Engineer: The target is the NlpC/P60 domain of Cgl2188, a probable endopeptidase from Corynebacterium glutamicum: ASTGQAIVDAARTKIGSPYGWGATGPNAFDCSGLTSWAYSQVGKSIPRTSQAQAAQGTPVAYSDLQAGDIVAFYSGATHVGIYSGHGTVIHALNSSTPLSEHSLDYMPFHSAVRF

The starting binder is an antibody Fv: VH: EVQLVESGGGLVQPGGSLRLSCAASGFNFETNRMNWVRQAPGKGLEWVGEIKTIVTDYTTHYAESVKGRFTISRDDSKNSLYLQMNSLKTEDTAVYYCARITRSPPPYPNYGDYSDPWGQGTTVTVSS VL: DIVMTQTPLSLSVTPGQPASISCKSSQSLLDSLEHLRANWVLQKPGQSPQRLIYEVSNRDSGVPDRFSGSGSGTDFTLKISRVEAEDVGVYYCMQTPKLVTFGQGTKLEIK

Predicted structure:
Amino acid sequence: ASTGQAIVDAARTKIGSPYGWGATGPNAFDCSGLTSWAYSQVGKSIPRTSQAQAAQGTPVAYSDLQAGDIVAFYSGATHVGIYSGHGTVIHALNSSTPLSEHSLDYMPFHSAVRF
Amino acid sequence: EVQLVESGGGLVQPGGSLRLSCAASGFNFETNRMNWVRQAPGKGLEWVGEIKTIVTDYTTHYAESVKGRFTISRDDSKNSLYLQMNSLKTEDTAVYYCARITRSPPPYPNYGDYSDPWGQGTTVTVSS
Amino acid sequence: DIVMTQTPLSLSVTPGQPASISCKSSQSLLDSLEHLRANWVLQKPGQSPQRLIYEVSNRDSGVPDRFSGSGSGTDFTLKISRVEAEDVGVYYCMQTPKLVTFGQGTKLEIK
């Protein structure tokens, strides 16, 4: 499997985990904590915050999204998730919502990056 | 500055066809699913259908009343949404709106950034 | 398919008095994240529709705080604490978890 698919697979093992502000796993995550953790499972280090991830990765056009890409949502890139490769995103949304996978258009797209 | 502008409405006989267009500006069109909604004279709003984006293969869904007769398409390079209406019936007479309808709210209240714009509508009249 | 049923269909209110509009869905409006996806839309005379309330109770930007939404399960309510002349129009409830469906609309008039 590609590195991107391995990142997606790692993130999927955490679906159902609780959200925790500032948490980076393995038992709770915030949005960029999940992305950081999933990337660490393939030996890659990415910035900790959603804004830093969105700013420092290589920009990816919406139509060029691939599995494992980081997708940022909302004005100011305030939320991030991992693109599944199939029109969905795996993410840690908020304290009332367990980690889950939802349609990419569940939230307003801001930008995407690849590391 | 967000705008949606419908065009292509007109008078058509039952059984005829008509193609509506919607020009979008002021937001990132290619990343948003889009909708058609209609309103018959003196009646309420009726959802017609939706089209998703390229990452979901432009999947469409339709209200039962229009399935098999209407086709929604989009051209992201032109920021344009289309509605092809075939086998038109008098019941299809309505003002047709294009709209961005957000299916999910933002994770916290930043209301001004997530508005759901609607166009001003284009009128389709189906009569003999 | 989800049916959205509004009551009343017409409402005539003296300015300054409260108004209440009910909407009942034929199925639960919880999405896969257990969020209730019921919305309220206003169409003022001669204008295109505009969203007022999303996710049951959250006001859109610029919507006065005299508008409030509440509800659970299949029963939702829009309240206007003190109706003003600018509030006239047709109010629709709208569900989004299972495609999109509108209620029949409630016409609000000033008495």
């Amino acid at each position: 499997a590609s590195t991107g698919q391995a990142i997606v697979d790692a993130a999927r093992t955490k679906i159902g985990s609780p959200y925790g502000w500032g948490a980076t796993g393995p038992n709770a995550f915030d949005c960029s904590g999940l992305t950081s953790w999933a990337y660490s499972q393939v030996g890659k280090s990415i910035p900790r915050t959603s804004q830093a991830q969105a700013a420092q990765g290589t920009p990816v056009a919406y139509s060029d999204l691939q599995a494992g890409d980081i997708v940022a949502f909302y004005s100011g890139a305030t939320h991030v998730g991992i693109y599944s490769g199939h029109g969905t995103v795996i993410h840690a949304l908020n304290s009332s919502t367990p980690l889950s996978e939802h349609s990419l258009d569940y939230m307003p797209f801001h930008s995407a990056v690849r590391f | 500055e967000v705008q949606l502008v419908e065009s292509g409405g007109g008078l058509v006989q039952p059984g005829g066809s008509l193609r509506l267009s919607c020009a979008a500006s002021g937001f990132n069109f290619e990343t948003n699913r889009m909708n058609w909604v209609r309103q018959a004279p003196g009646k309420g709003l009726e959802w017609v259908g939706e089209i998703k984006t390229i990452v979901t293969d432009y999947t469409t869904h339709y209200a039962e009343s229009v399935k098999g007769r209407f086709t929604i398409s989009r051209d992201d390079s032109k920021n344009s949404l289309y509605l092809q209406m075939n086998s038109l019936k008098t019941e299809d007479t309505a003002v047709y709106y294009c709209a961005r309808i957000t299916r999910s709210p933002p994770p916290y209240p930043n209301y001004g950034d997530y508005s759901d714009p609607w166009g001003q509508g284009t009128t389709v009249t189906v009569s003999s | 398919d989800i049916v959205m049923t509004q009551t009343p269909l017409s409402l005539s209110v003296t300015p300054g008095q409260p108004a209440s509009i009910s909407c009942k869905s034929s199925q639960s409006l919880l999405d896969s994240l257990e969020h209730l996806r019921a919305n309220w839309v206003l169409q003022k005379p001669g204008q295109s529709p505009q969203r007022l309330i999303y996710e049951v109770s959250n006001r859109d930007s610029g919507v006065p705080d005299r508008f409030s939404g509440s509800g659970s399960g299949t029963d939702f309510t829009l309240k206007i604490s003190r109706v003003e002349a600018e509030d006239v129009g047709v109010y629709y409830c709208m569900q989004t978890p299972k495609l999109v469906t509108f209620g029949q609309g409630t016409k609000l008039e000033i008495k």

Where do they meet?

Analyst: Mostly on target loops. I mark heavy-chain residues H: and light-chain residues L:, leave target residues unprefixed, and number each chain sequentially. H:Thr31, H:Thr53, H:Ile54 and H:Val55 cluster around Tyr62, and H:Arg33 forms a salt bridge with Asp105. CDR-H3 reaches Tyr74, Tyr106 and Pro108. In CDR-L1, L:Asp31 hydrogen-bonds to Tyr106 and L:Leu33 rests against His102. All structures and outcomes here come from computational prediction, not from an assay.

Engineer: Round 1 makes H:Pro105Leu and H:Pro106Ile in CDR-H3. What happens?

Analyst: Predicted affinity is about the same, so the start remains the running best. H:Leu105 keeps the proline's backbone hydrogen bond to Tyr74 and adds contacts with Leu93, His102, Tyr106 and Met107. H:Ile106 bonds to Asn94 through its backbone, where proline only grazes Tyr74. H:Ser104 loses its bond to the Tyr106 backbone, which may offset these gains.

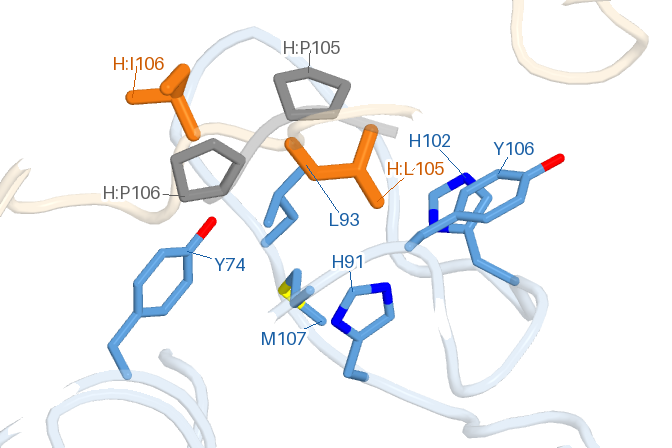
H:Pro105Leu and H:Pro106Ile near Tyr74, Leu93 and Tyr106, with the old binder overlaid on the new pose, old side chains gray, new ones orange and target residues blue. In every panel, a dashed line is a polar contact in that particular model; only those that persist from model to model count as bonds in the text.

Engineer: What about H:Thr31Met with H:Arg33Ser, in CDR-H1?

Analyst: Predicted affinity falls sharply. The original threonine lies against Tyr62 and Phe109 and the arginine pairs with Asp105, but the mutant cannot be placed reliably. Serine cannot supply that salt bridge, and methionine may crowd the aromatic rings. Either could be responsible.

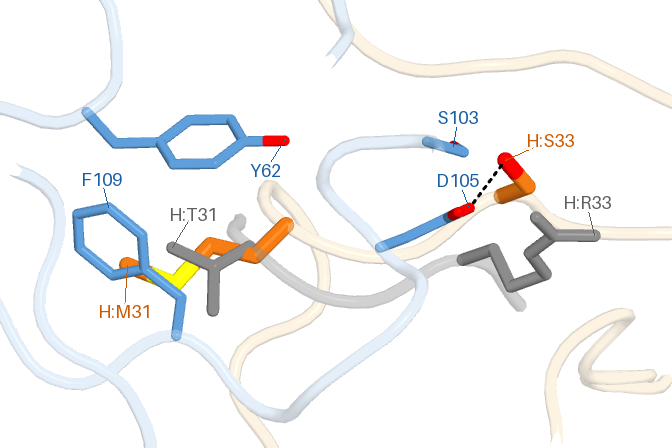
H:Thr31Met and H:Arg33Ser, with Tyr62, Asp105 and Phe109.

Engineer: Round 3 pairs H:Ser104Leu in CDR-H3 with L:Ala38Leu in CDR-L1.

Analyst: It scores about level with the start and is not kept. H:Leu104 trades serine's hydrogen bond for packing along Asp105 to Pro108, while neither residue at L:38 steadily meets the target. The binder shifts, and H:Pro105 and H:Pro107 let go of Tyr74, so gains and losses plausibly cancel.

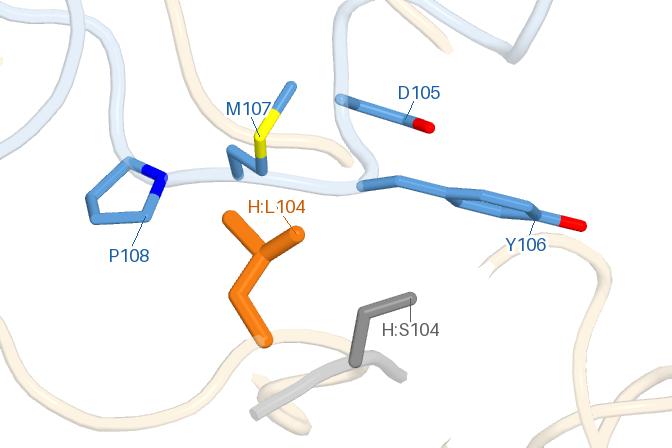
H:Ser104Leu beside Asp105, Tyr106, Met107 and Pro108.

Engineer: And H:Pro105Leu with H:Asn110Asp, both in CDR-H3?

Analyst: Predicted affinity rises, and this becomes the running best. H:Leu105 only brushes Tyr74, losing the proline's backbone bond, and H:110 has no stable contact before or after. The pose moves, bringing H:Glu30 against Tyr62, H:Tyr111 against Ser75 and the L:Ser32 backbone into a hydrogen bond with His102. The benefit may come from how the loop seats the antibody. Since the same leucine appears in round 1 without a gain, I cannot credit it alone.

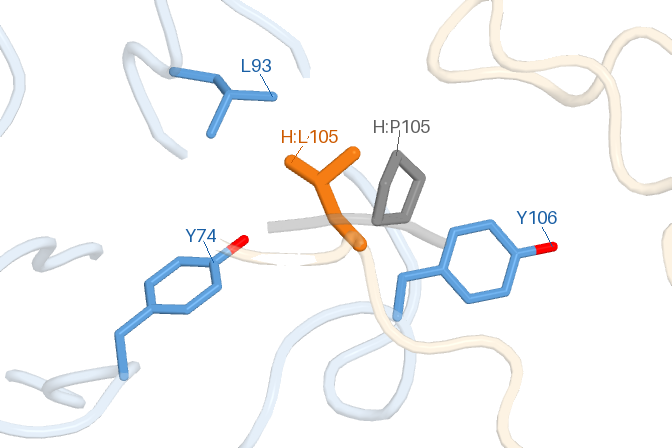
H:Pro105Leu with Tyr74, Leu93 and Tyr106.

Engineer: On that design, round 5 tries H:Thr56Lys in CDR-H2 and H:Leu105Tyr.

Analyst: The result is a poorer predicted binder. Lysine keeps threonine's contact with Gly87 and adds a hydrogen bond to Ser103. Tyrosine does more than the leucine, lying against Tyr106 and Met107 and making backbone bonds to Tyr74 and Tyr106. However, the contacts just gained by H:Glu30, H:Tyr111 and L:Ser32 disappear, so a closer local fit may cost the fit elsewhere.

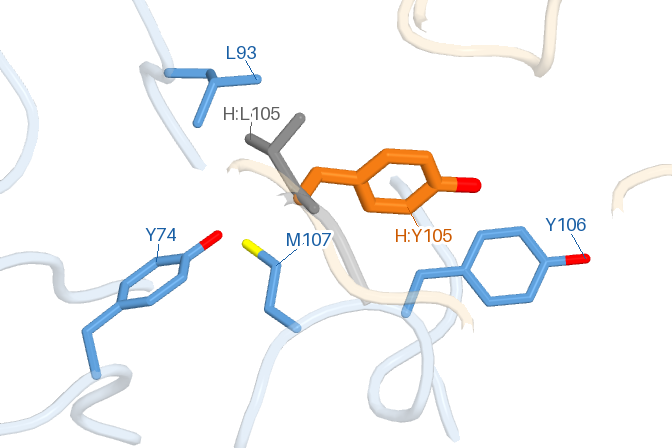
H:Leu105Tyr among Tyr74, Leu93, Tyr106 and Met107.

Engineer: How do H:Glu30Trp in CDR-H1 and H:Thr53Leu in CDR-H2 fare?

Analyst: They score far below the running best, with no trustworthy pose. Both original residues touch Tyr62, and H:Thr53 also hydrogen-bonds to it. Leucine has no hydroxyl and tryptophan is much bulkier than glutamate, so a lost bond and crowding are both possible causes.

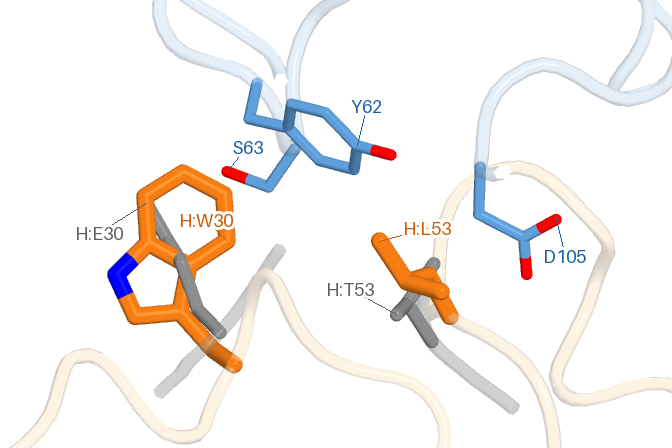
H:Glu30Trp and H:Thr53Leu, with Tyr62, Ser63 and Asp105.

Engineer: Round 7 puts prolines into CDR-H3, with H:Leu105Pro and H:Tyr111Pro.

Analyst: That is predicted to weaken binding. Position H:105 stays at the fringe of Tyr74, while H:Pro111 gives up the tyrosine's contact with Ser75. The light chain also loses the L:Ser32 bond to His102 and the L:Leu33 contact with Tyr106. Proline restricts backbone angles and may force a less suitable loop shape.

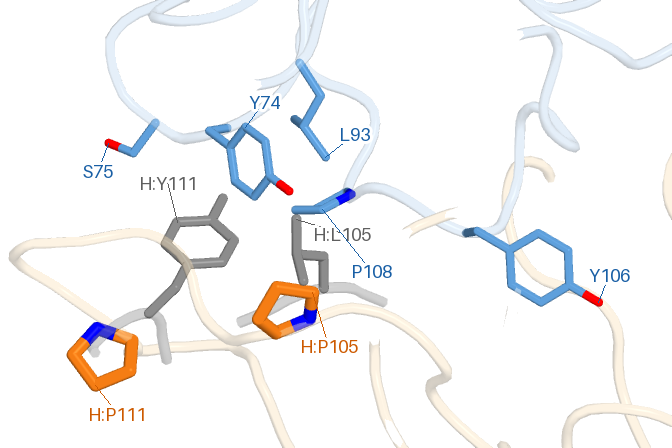
H:Leu105Pro and H:Tyr111Pro, with Tyr74, Ser75 and Pro108.

Engineer: What comes of H:Pro107Val in CDR-H3 with L:Ser32His in CDR-L1?

Analyst: Predicted affinity holds roughly steady, and the running best stays. Valine meets Tyr74 as proline does, suggesting that either compact nonpolar group serves. L:His32 retains a hydrogen bond to His102 and adds packing there and against Tyr106, but H:Tyr111 leaves Ser75.

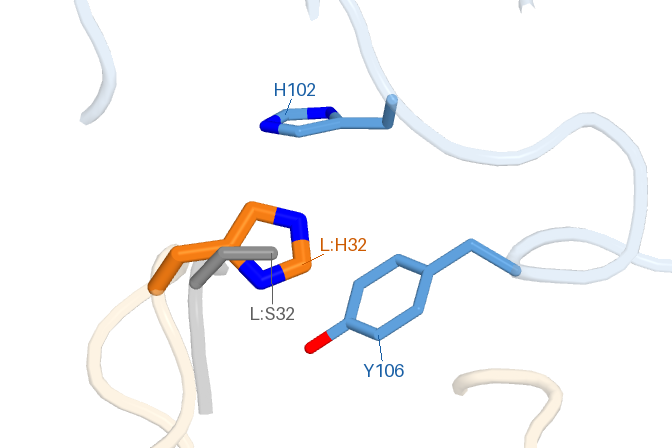
L:Ser32His next to His102 and Tyr106.

Engineer: Round 9 combines H:Glu30Trp and H:Thr31Trp.

Analyst: This is a far poorer predicted binder. Glutamate and threonine both sit against Tyr62, with threonine also reaching Phe109. Two large indole rings may not fit there, although the mutant's placement is too uncertain to show what they do.

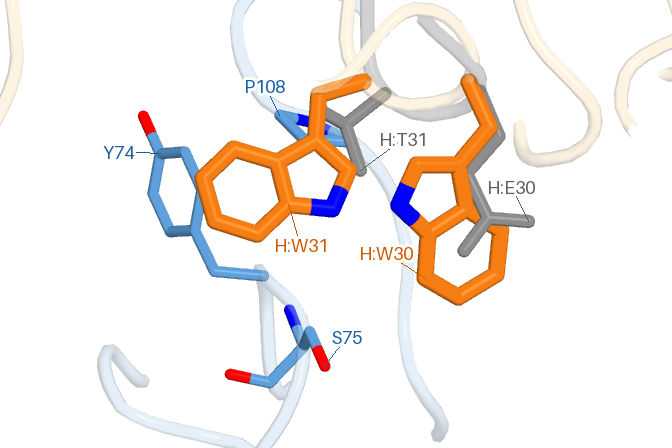
H:Glu30Trp and H:Thr31Trp, with Tyr74, Ser75 and Pro108, and the old binder overlaid on the new pose.

Engineer: And H:Tyr111Pro together with L:Leu33Val?

Analyst: Predicted affinity falls. Proline only skims Ser75, where tyrosine rests against it. L:Val33 keeps leucine's contacts with Leu93 and His102 but exchanges Tyr106 for Thr97, to which its backbone bonds. The binder shifts, losing the H:Glu30 contact with Tyr62 and the L:Ser32 bond to His102. The proline shared with round 7 is a suspect, though neither round isolates it.

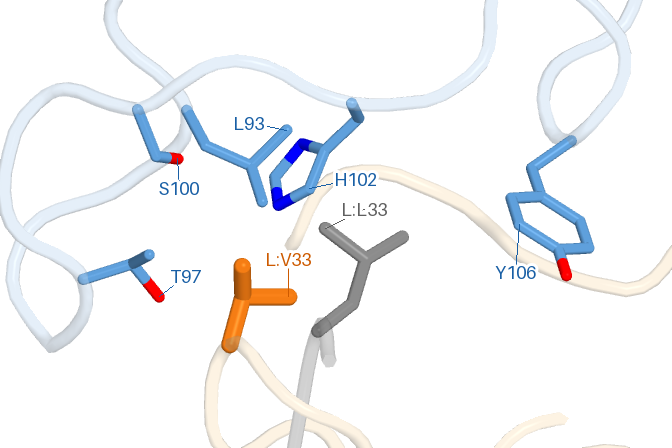
L:Leu33Val with Leu93, Thr97, His102 and Tyr106.

Engineer: Round 11 makes H:Ser104Arg and H:Asp113Glu in CDR-H3.

Analyst: The pair scores slightly above the running best and is carried forward. Serine contacts Pro108, whereas arginine just grazes Tyr106, and neither acid at H:113 holds the target. H:Leu105 now leans on Tyr106, while H:Tyr111 leaves Ser75 and L:Ser32 loses its bond to His102. These contacts do not clearly explain the small gain.

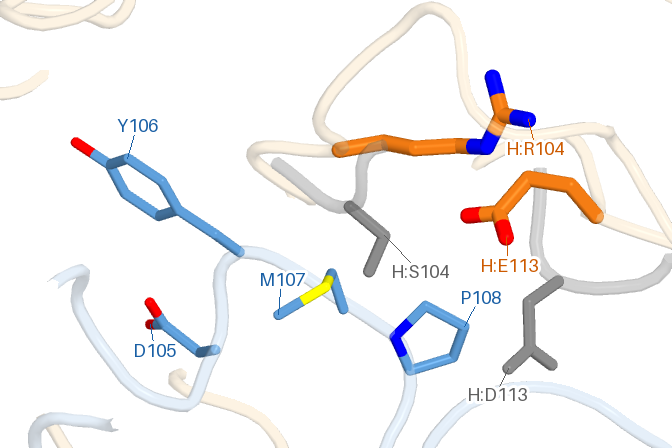
H:Ser104Arg and H:Asp113Glu, with Asp105, Tyr106, Met107 and Pro108.

Engineer: What do H:Tyr108Met in CDR-H3 and L:Leu33Asn do?

Analyst: They leave predicted binding essentially unchanged and are not kept. Methionine covers the same Tyr74, His79 and Leu93 patch as tyrosine, so a ring seems unnecessary there. L:Asn33 keeps leucine's contact with His102 and hydrogen-bonds to it and to Ser100, suggesting that this edge accepts a polar group.

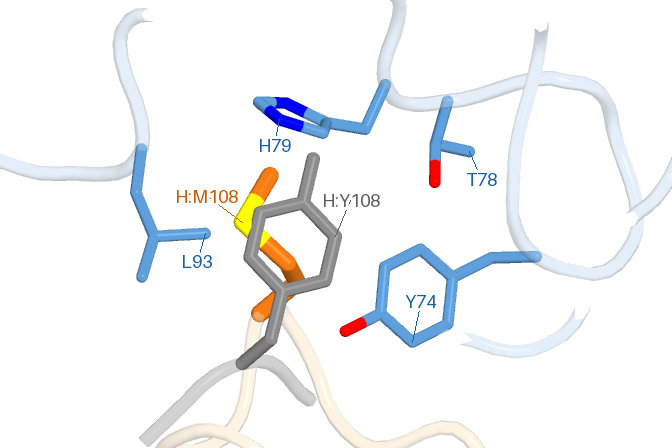
H:Tyr108Met beside Tyr74, His79 and Leu93.

Engineer: Round 13 tries H:Glu30Val with H:Thr31Trp.

Analyst: Predicted affinity falls steeply. No dependable pose emerges to compare with the original contacts at Tyr62 and Phe109. Using valine instead of tryptophan at H:30 does not rescue the combination in round 9, so the trouble could be bulk at H:31, loss of the glutamate, or both.

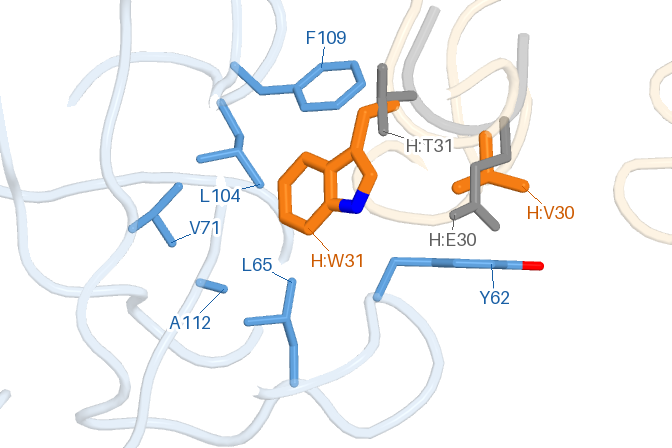
H:Glu30Val and H:Thr31Trp, with Tyr62, Leu104 and Phe109.

Engineer: How about H:Tyr108Ser with H:Tyr111Pro?

Analyst: That design scores below the running best. Beforehand, both tyrosines touch Tyr74, and H:Tyr108 also reaches His79 and Leu93. Neither replacement keeps a stable contact. The binder moves, parting H:Leu105 from Tyr106 and L:Leu33 from His102. Removing both large side chains probably leaves the loop less supported.

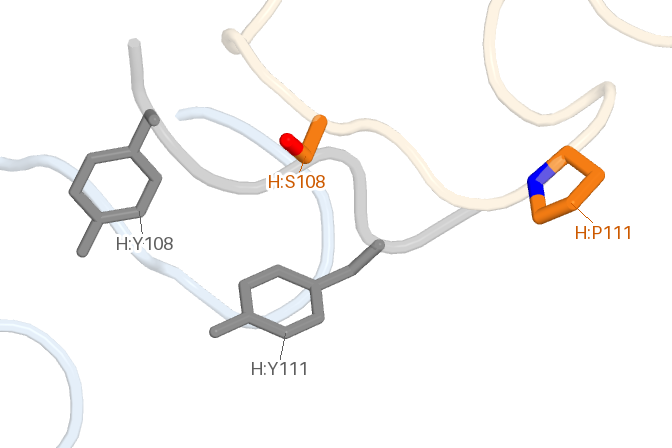
H:Tyr108Ser and H:Tyr111Pro, with the old binder overlaid on the new pose and no target residue near enough to draw.

Engineer: Round 15 pairs H:Tyr114Gln in CDR-H3 with L:Leu33Ala.

Analyst: This is predicted to strengthen binding and becomes the running best. H:Tyr114 no longer has its starting contacts with Tyr74 and Pro108, and glutamine makes no lasting ones either. L:Ala33 touches both His102 and Tyr106, where leucine touches only His102, and L:Asp31 regains its hydrogen bond to Tyr106. The smaller side chain may let CDR-L1 settle closer, but the two mutations' effects cannot be separated.

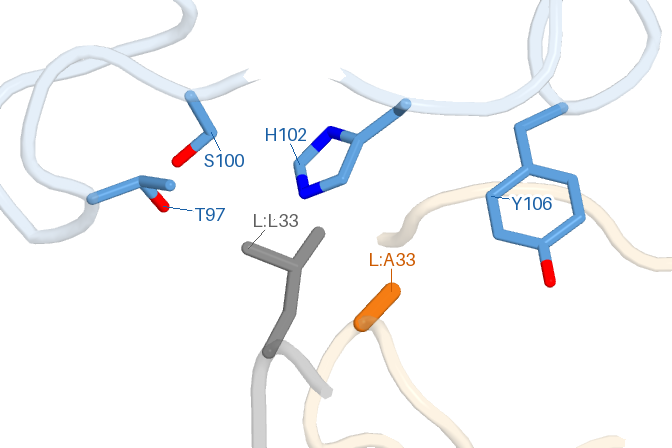
L:Leu33Ala with Thr97, Ser100, His102 and Tyr106.

Engineer: From there, what about H:Thr56Asp and H:Tyr108Ser?

Analyst: They make a much poorer predicted binder. Locally, little explains it: H:56 stays marginal near Gly87, and H:Ser108 meets Tyr74, whereas the tyrosine by now only brushes Tyr106. Elsewhere, H:Arg103 and L:Asp31 lose Tyr106, and H:Leu105 loses His102. The damage may therefore be indirect, through a disturbed fit around those rings.

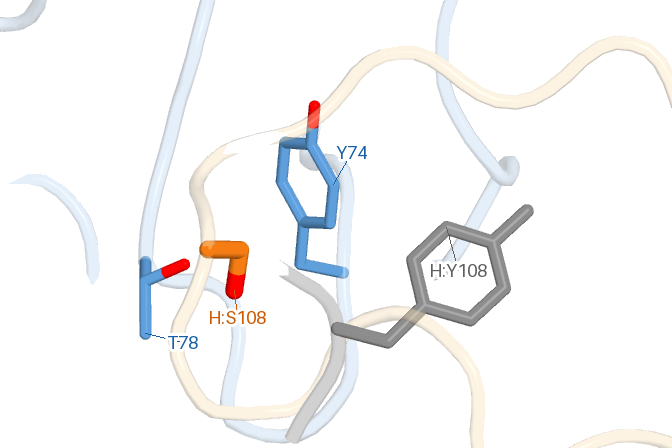
H:Tyr108Ser near Tyr74 and Thr78, with the old binder overlaid on the new pose.

Engineer: Round 17 makes H:Arg104Gly and H:Tyr111Pro.

Analyst: Predicted affinity falls. In the running best, H:Arg104 hydrogen-bonds to the Asp105 backbone and lies along Met107 and Pro108, while glycine, with no side chain, scarcely reaches Tyr106. H:Pro111 keeps the Ser75 contact and adds Tyr74, but H:Leu105 loses its backbone bond with Tyr106. If this proline contributes to the repeated losses, altered loop shape fits better than loss of Ser75 alone.

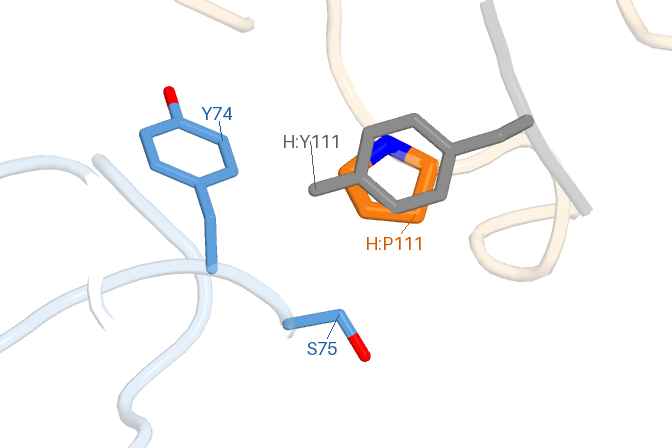
H:Tyr111Pro beside Tyr74 and Ser75.

Engineer: Which design comes out best overall?

Analyst: The one from round 15, which scores far above the start and has a confidently predicted interface. It carries H:Ser104Arg, H:Pro105Leu, H:Asn110Asp, H:Asp113Glu, H:Tyr114Gln and L:Leu33Ala: VH: EVQLVESGGGLVQPGGSLRLSCAASGFNFETNRMNWVRQAPGKGLEWVGEIKTIVTDYTTHYAESVKGRFTISRDDSKNSLYLQMNSLKTEDTAVYYCARITRRLPPYPDYGEQSDPWGQGTTVTVSS VL: DIVMTQTPLSLSVTPGQPASISCKSSQSLLDSAEHLRANWVLQKPGQSPQRLIYEVSNRDSGVPDRFSGSGSGTDFTLKISRVEAEDVGVYYCMQTPKLVTFGQGTKLEIK

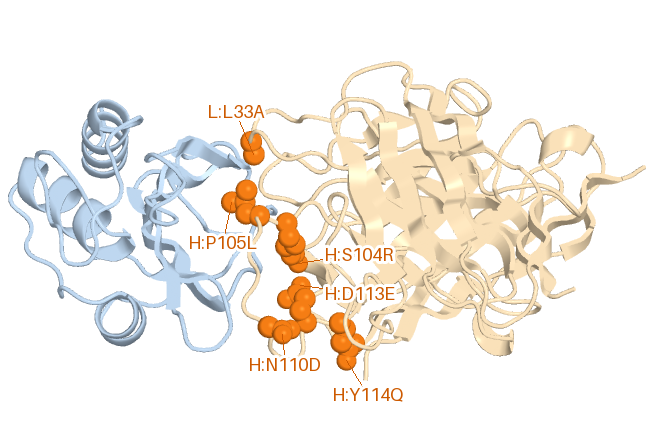
The whole final complex, with the target pale blue, the binder pale orange and side chains that differ from the start as orange spheres.

Engineer: So what does this target want from a binder?

Analyst: The predictions favor holding Tyr62 and the Asp105 to Pro108 stretch together. Around Tyr62, that means glutamate at H:30, compact threonines at H:31 and H:53, and aliphatic residues at H:54 and H:55, with positive H:Arg33 facing Asp105. Around Tyr106, they favor long arginines at H:103 and H:104, a leucine at H:105 that combines hydrophobic packing with a backbone bond, a hydrogen-bond acceptor at L:31 and a small residue at L:33. Tyrosine at H:111 supplies the contact with Ser75.

They argue against remodelling the Tyr62 cluster, especially with bulky hydrophobic residues, and against serine at H:108 or proline at H:111. All the mutations come in pairs, so each single-residue preference is an inference. Extra contacts at a mutated position are a poor guide unless the rest of the modelled interface holds.